Nanobody Mutations Against a Mercuric Transport Protein

A tyrosine, the only aromatic residue at this site, sits in a loop near the target's C-terminus, followed by a leucine, an isoleucine and a lysine. The target is the periplasmic component of a mercuric transport protein from Candidatus Thioglobus sp., and the binder is a 119-residue nanobody. All structures and outcomes here are computed, and none has been tested by experiment.

Target sequence: MLCMMLLVGGSAVALEKLKMVSLAVPTMNCAMCPITVSKSLMNIPGVQIVDAQLEEGIVQVSFNDQVTGIDAMTYATKMAGYPSYLIKE

Starting nanobody: QVQLQESGGGLVQSGGSLRLSCAASRNISDFLSMGWYRQAPGNQRELVASIFNSGSRNYVDSVKGRFTISRDIAENTVYLQMNSLNPEDTAVYYCKGLDLSERDAYEYWGKGTQVTVSS

Predicted complex (target, then binder):
């Protein structure tokens, strides 16, 4: 029984599920802009991965929604000089 | 409600040219950006070219010098001129519009147009 629990996926340590959102960043229009936007987001506790896509004018953010949320992200980019907007479908 | 409709796809021999059109149901100057994406079978959809409301344009490296994105505000249409086509350009091509509304942004996608390049 113990060995079966260790071999079944249910006994594996469950990693905290990250949420992913995309933010439109209309003023991210220079080669250095993605660096500044990414740093502002990476400084937020709970943000794990930031992928700023200059060519698309967006940034993708993977985060722990038990720790942080969208408002913290848009505030951080705004304070860095790059107001951002949650992309909805 | 925004609608995007692609046209101009088809079958072309290697080395040929095609011009894709994306007609929008709304004034395209109001979008933050518009772009062309493509998806070949078994691959992820990828950016090909984008144009921002500022007029700034971007291209993926594999199409630089061969493809040109442009727009005609009076006709409410975005174009992708594709020259020197090769079989690796074969894909479904999608138009995307990125719009700001109130405090949020919205992505709009066309249904796609098939481009097939024969060797």
């Amino acid at each position: 029984m113990l060995c079966m629990m260790l071999l079944v996926g249910g006994s594996a340590v469950a990693l905290e599920k990250l949420k992913m959102v995309s933010l439109a960043v209309p003023t991210m229009n220079c080669a250095m802009c993605p660096i500044t936007v990414s740093k502002s987001l990476m400084n937020i506790p709970g943000v794990q991965i930031v992928d700023a896509q200059l060519e698309e004018g967006i940034v993708q953010v993977s985060f722990n929604d038990q720790v942080t949320g969208i408002d913290a992200m848009t505030y951080a980019t705004k304070m860095a000089g790059y107001p951002s907007y949650l992309i909805k479908e | 409600q925004v609608q995007l409709q692609e046209s101009g796809g088809g079958l072309v021999q290697s080395g040929g040219s095609l011009r894709l059109s994306c007609a929008a149901s709304r004034n395209i100057s109001d979008f933050l950006s518009m772009g062309w994406y493509r998806q070949a079978p078994g691959n992820q959809r990828e950016l090909v070219a984008s144009i921002f409301n500022s007029g700034s344009r971007n291209y993926v490296d594999s199409v630089k010098g061969r493809f040109t994105i442009s727009r005609d505000i009076a006709e409410n249409t975005v174009y992708l001129q594709m020259n020197s086509l090769n079989p690796e350009d074969t894909a479904v091509y999608y138009c995307k519009g990125l719009d700001l509304s109130e405090r949020d942004a919205y992505e709009y996608w066309g249904k796609g147009t098939q481009v097939t390049v024969s060797s």

Numbering runs sequentially along each chain, without an antibody scheme. In the starting model, the binder's CDR3 lies along target residues Y85 to K88. Its CDR2 and framework residues Y37 and L47 meet the target's helical E55 and E56, while L32 in CDR1 rests on target P26. Mutations are always in the binder, and each candidate is compared with the template, the best design so far.

1. What does N58->Y + E102->G + D104->Y do to the starting design? Result: The candidate comes out ahead in the prediction and becomes the template. In CDR3, Y104 gives up the aspartate's salt bridge to target K88 but packs against both that lysine and target L86. In CDR2, Y58 lies against target E55, as the asparagine did, and position 102 has no lasting contact before or after. Broader packing may outweigh the lost charge pair, but no single mutation can be credited.

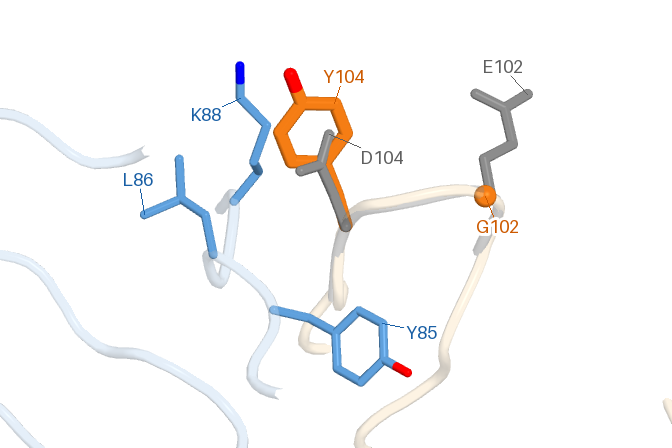
D104->Y and E102->G near target Y85, L86 and K88, with old side chains gray, new ones orange and target residues blue. These views use one predicted model apiece and draw its polar contacts as dashes; the discussion ignores those that don't recur across predictions.

2. How does S54->D + A105->V fare? Result: It is a far poorer predicted binder and is dropped. In the template, S54 in CDR2 grazes target N29, while A105 in CDR3 packs against target I87 and forms backbone hydrogen bonds with target L86 and K88. The candidate cannot be placed reliably on the target. Crowding by valine is plausible, but this pair cannot show which mutation is responsible.

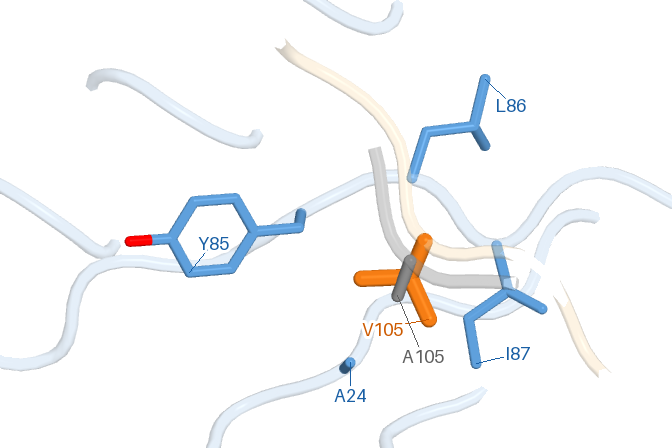
A105->V with target A24, Y85, L86 and I87.

3. What follows from S56->R in CDR2? Result: Predicted affinity is higher, and R56 joins the template. The serine has no persistent contact, whereas the arginine lies against target N29. Its length probably lets it reach a loop that serine cannot, and no salt bridge is involved.

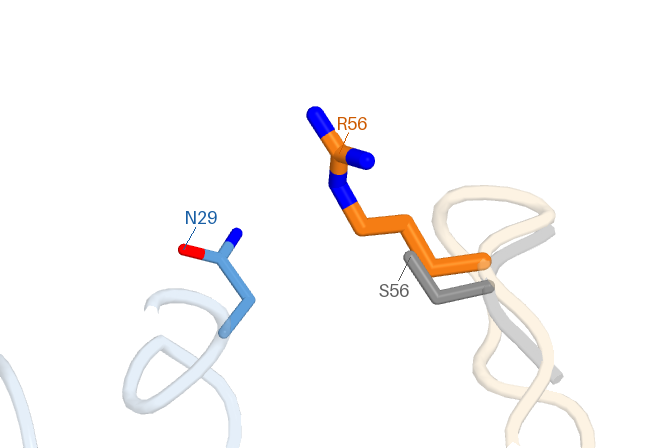
S56->R with target N29.

4. Does L32->I in CDR1 matter? Result: The mutation is predicted to be helpful and is carried forward. Both isomers rest on target P26, whose nonpolar ring suits a hydrocarbon partner. Isoleucine may fit it or support the loop better, though the unchanged contact does not explain the gain.

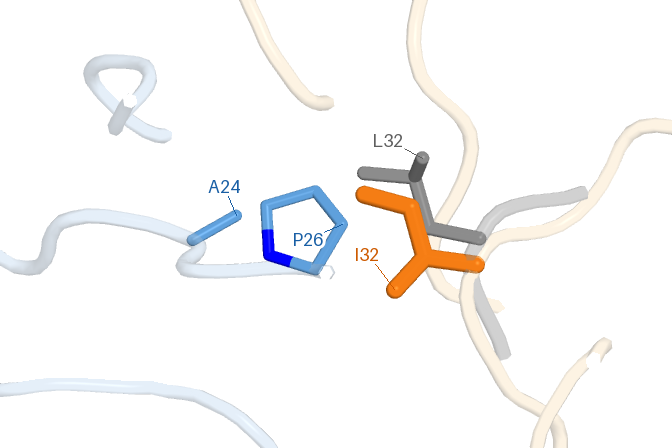
L32->I with target A24 and P26.

5. What about reversing a CDR3 charge with R103->E? Result: The change is predicted to be harmless but brings no gain, so R103 stays. The arginine only brushes target D71, Y85 and L86, and the glutamate still brushes the last two. Charge seems to matter little at this peripheral position.

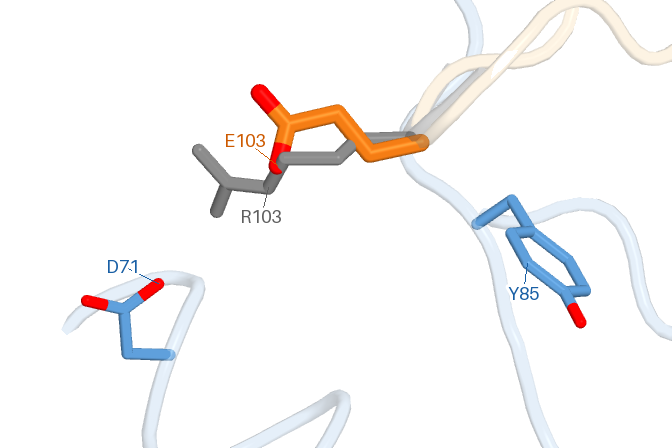
R103->E with target D71 and Y85.

6. What does A105->V do alone? Result: The candidate is predicted to bind worse and is set aside. Valine keeps the alanine's backbone bonds and its contact with target I87, adds target A24 and Y85, and binder E107 gains a backbone bond to target K88. However, binder L98 and E107 lose their packing against target I87, and binder F52 loses target E55. The branched side chain appears to shift the interface at its neighbors' expense.

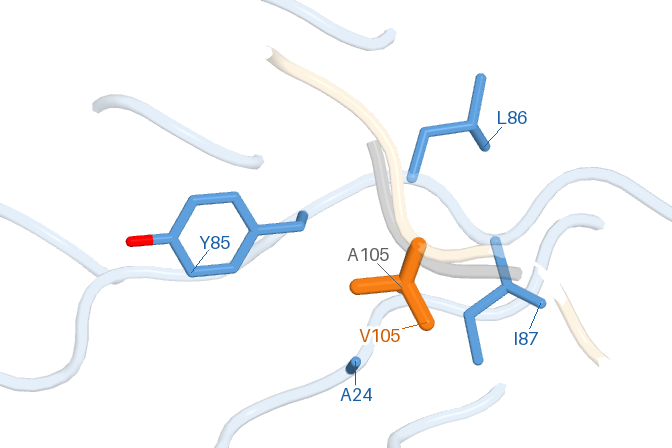
A105->V with target A24, Y85, L86 and I87.

7. How does L100->I + E107->M in CDR3 compare? Result: Predicted affinity is about the same, and the template stands. I100 keeps the leucine's contact with target Y85 and also reaches target P26. M107 lies against target I87, as the glutamate does. Both side chains can offer methylene groups to that isoleucine, which may be all it needs.

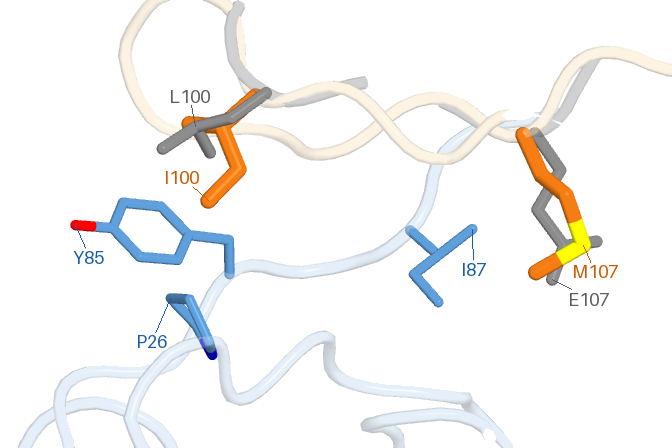
L100->I and E107->M with target P26, Y85 and I87.

8. What happens with S33->V + S54->D? Result: This is a better predicted binder, and both mutations enter the template. Position 33 in CDR1 only skims target E56 as either residue, and position 54 has no lasting contact before or after. The contacts leave the gain unexplained and unassigned. D54 is evidently acceptable here, which suggests that V105, or the pairing, caused the loss in candidate 2.

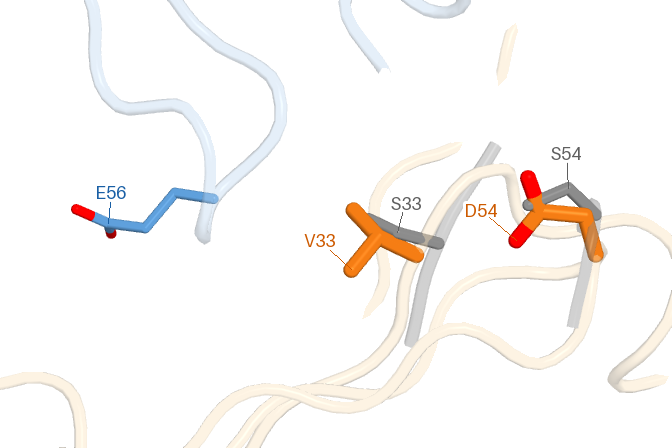
S33->V and S54->D with target E56.

9. What is the effect of L100->F? Result: The candidate comes out behind in the prediction, so L100 remains. Phenylalanine keeps target Y85 and adds target P26. Isoleucine reaches the same partners in candidate 7 with no net loss, so the ring's bulk or rigidity may be the difficulty.

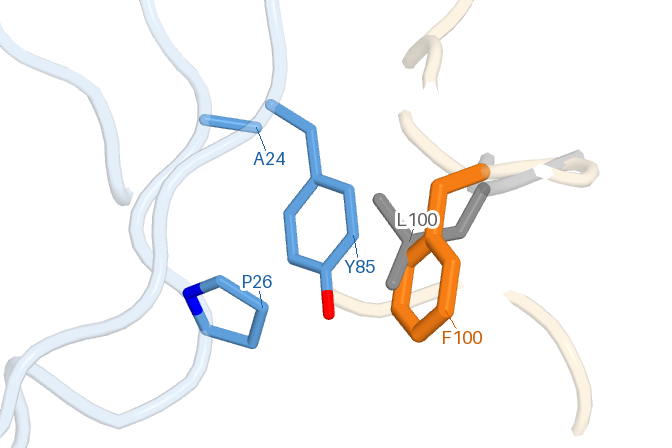
L100->F with target A24, P26 and Y85.

10. How does Y104->N fare? Result: It is level with the template in the prediction and is not adopted. Asparagine stays against target K88 but loses the tyrosine's contact with target L86. That contact, and the ring itself, appear dispensable.

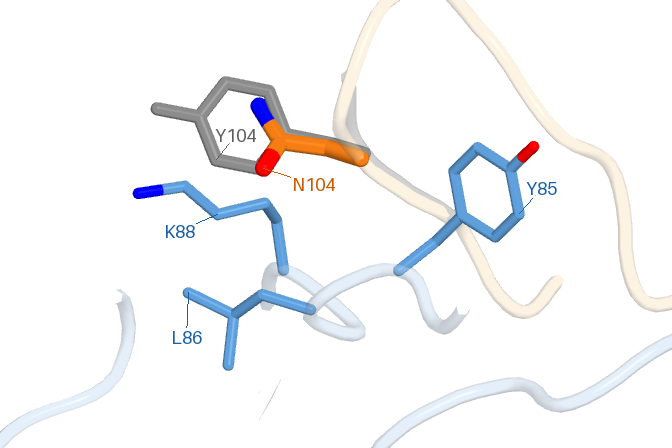
Y104->N with target Y85, L86 and K88.

11. What does I32->F change? Result: The mutation is predicted to be harmless, without improving matters, and I32 is retained. The ring covers target P26, as isoleucine does, and extends to target A24. There seems to be room here for a larger nonpolar group, but no reward for it.

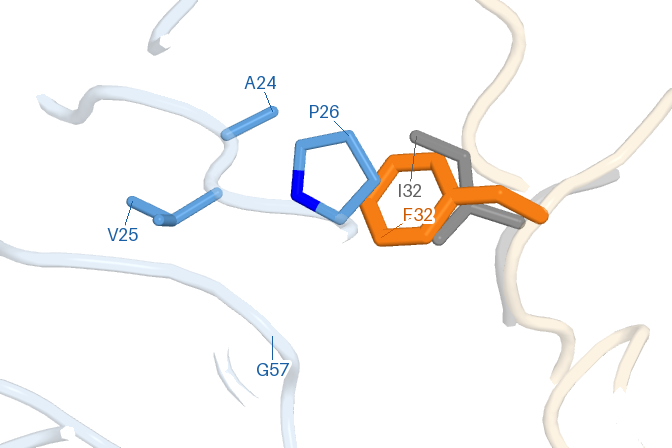
I32->F with target A24, V25, P26 and G57.

12. Where does R56->L + G102->D + A105->S land? Result: Predicted affinity is much lower, and all three are discarded. L56 only grazes target N29, where arginine packs, and D102 loses the glycine's faint contact with target Y85. S105 keeps all the alanine's contacts. A weaker hold on that asparagine, a less flexible CDR3 or a hydroxyl beside target I87 could each contribute, and the candidate cannot separate them.

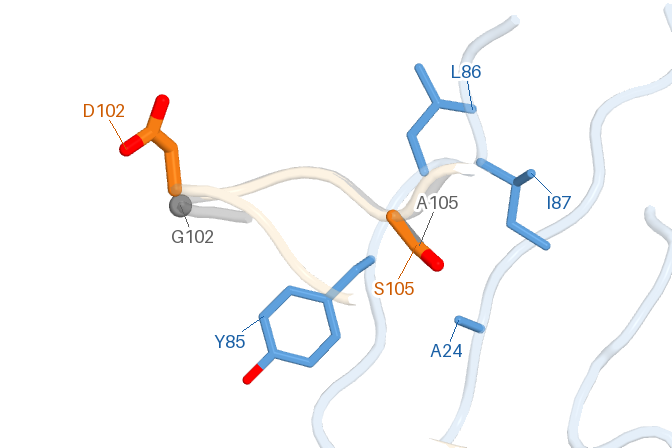
A105->S and G102->D with target A24, Y85, L86 and I87.

13. What comes of L98->P + R103->H in CDR3? Result: The candidate falls far behind in the prediction and is not kept. The template's L98 packs against target I87, while R103 is peripheral, and the mutated nanobody yields no trustworthy placement. Since position 103 tolerates glutamate, proline is the likelier cause: it restricts the backbone and lacks leucine's reach. It is not tested alone, however.

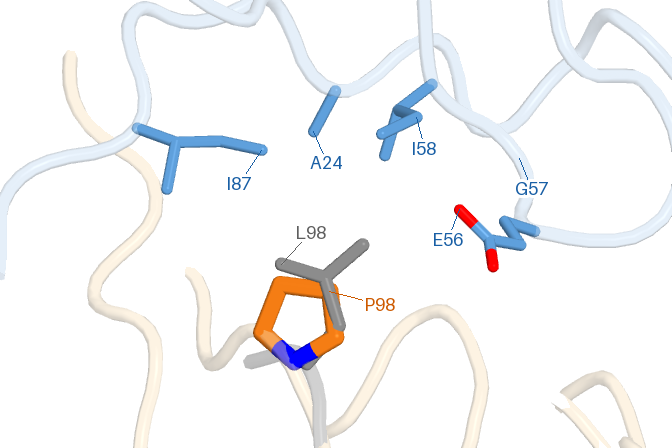
L98->P with target A24, E56, G57, I58 and I87.

14. How does L100->E + Y106->M compare? Result: It is a poorer predicted binder, so the template is unchanged. E100 still lies against target Y85 and adds a hydrogen bond to it. M106 takes over the tyrosine's contact with target K88, and binder E107 gains a backbone bond to that lysine. Partly burying a charge or losing a ring may cost more than the new bonds repay.

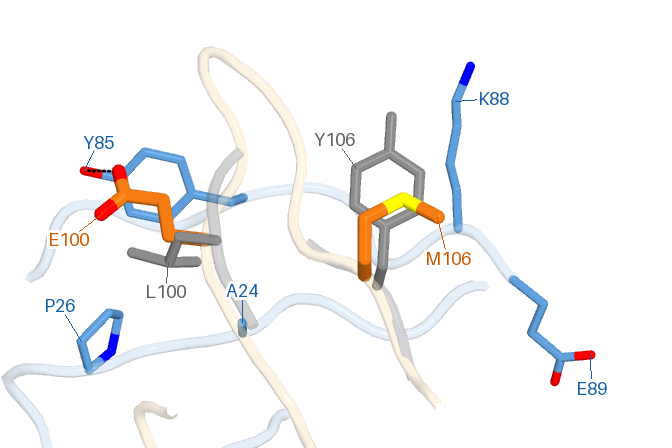
L100->E and Y106->M with target A24, P26, Y85, K88 and E89.

15. What about Y104->Q? Result: The mutation is predicted to be harmful and is dropped. Glutamine keeps target K88 and loses target L86, exactly as asparagine does at no cost. The contacts therefore do not explain the difference, though glutamine's extra flexibility might play a part.

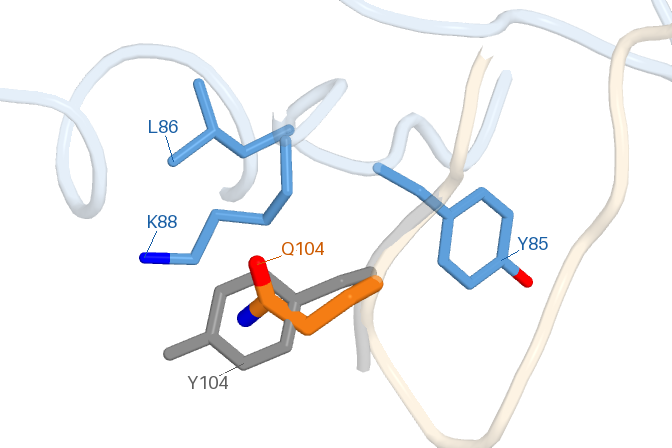
Y104->Q with target Y85, L86 and K88.

16. And Y104->F? Result: Predicted affinity is essentially unchanged, and Y104 stays. Phenylalanine lies against target L86 and K88 just as tyrosine does, so the hydroxyl seems to add little.

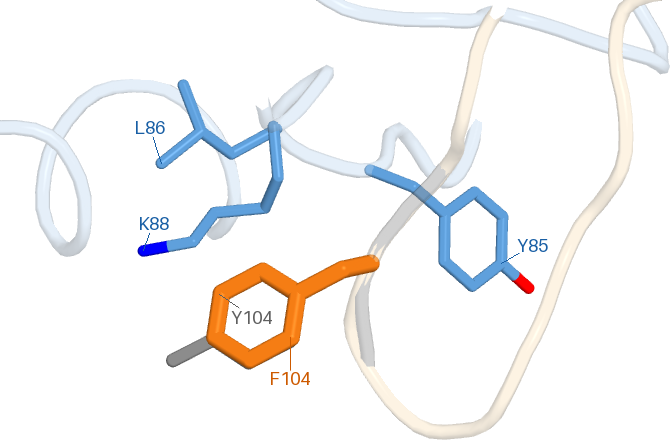
Y104->F with target Y85, L86 and K88.

17. What does Y58->Q do in CDR2? Result: The candidate is predicted to bind worse, and Y58 is retained. In the current template the tyrosine spans target L54 and E55, whereas glutamine touches only the glutamate. A broad ring probably covers this helical patch better than a narrow polar chain.

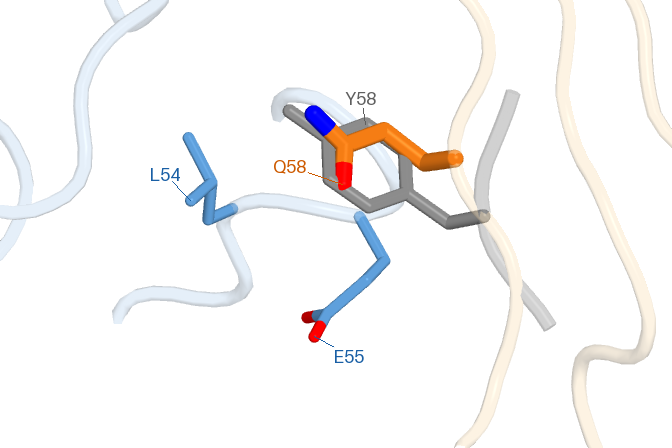
Y58->Q with target L54 and E55.

18. How does S50->L + F52->V + Y106->N fare? Result: It is predicted to bind far worse and is discarded. In the template, S50 in CDR2 hydrogen-bonds to the backbone of target E55, nearby F52 covers target E55 and G57, and Y106 lies against target K88. No dependable complex emerges for the candidate. It removes a hydroxyl and two rings across both main patches, so the blame cannot be narrowed.

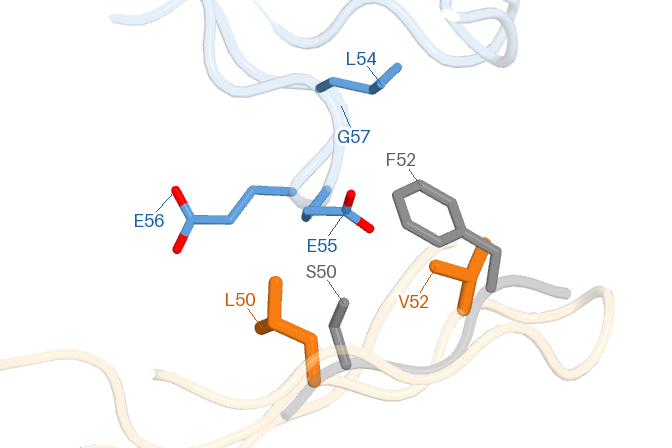
F52->V and S50->L with target L54, E55, E56 and G57.

The best design overall is candidate 8, which carries L32->I + S33->V + S54->D + S56->R + N58->Y + E102->G + D104->Y. It is predicted to bind far better than the start, and its interface is modelled with confidence.

Final nanobody: QVQLQESGGGLVQSGGSLRLSCAASRNISDFIVMGWYRQAPGNQRELVASIFNDGRRYYVDSVKGRFTISRDIAENTVYLQMNSLNPEDTAVYYCKGLDLSGRYAYEYWGKGTQVTVSS

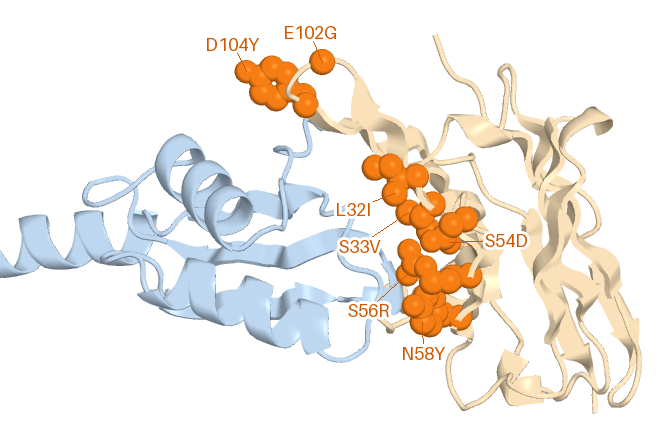
The final complex, with the target pale blue, the binder pale orange and side chains that differ from the start as orange spheres.

What does this target want from a binder? Along target Y85 to K88, the predictions favor a CDR3 that pairs backbone to backbone through a small A105. Around it, aliphatic L98 and L100 cover target I87 and Y85, and Y106 lies against target K88. Binder position 104 does equally well with tyrosine, phenylalanine or asparagine, and needs no salt bridge.

At target L54 to G57, the favored design has a ring at binder position 58 and keeps F52, L47 and the hydrogen bonds from S50 and Y37, although these four are never varied alone. At the edges, the predictions favor isoleucine or phenylalanine at binder position 32 over target P26, and a long arginine at binder position 56 reaching target N29.

In the binder, the predictions argue against V105, F100, Q104 and Q58. With less certainty, since the mutations come in groups, they also argue against proline at 98, a charge at 100 and replacing S50, F52 and Y106 together. They favor additions that preserve the existing fit, because an extra contact does not by itself raise predicted affinity.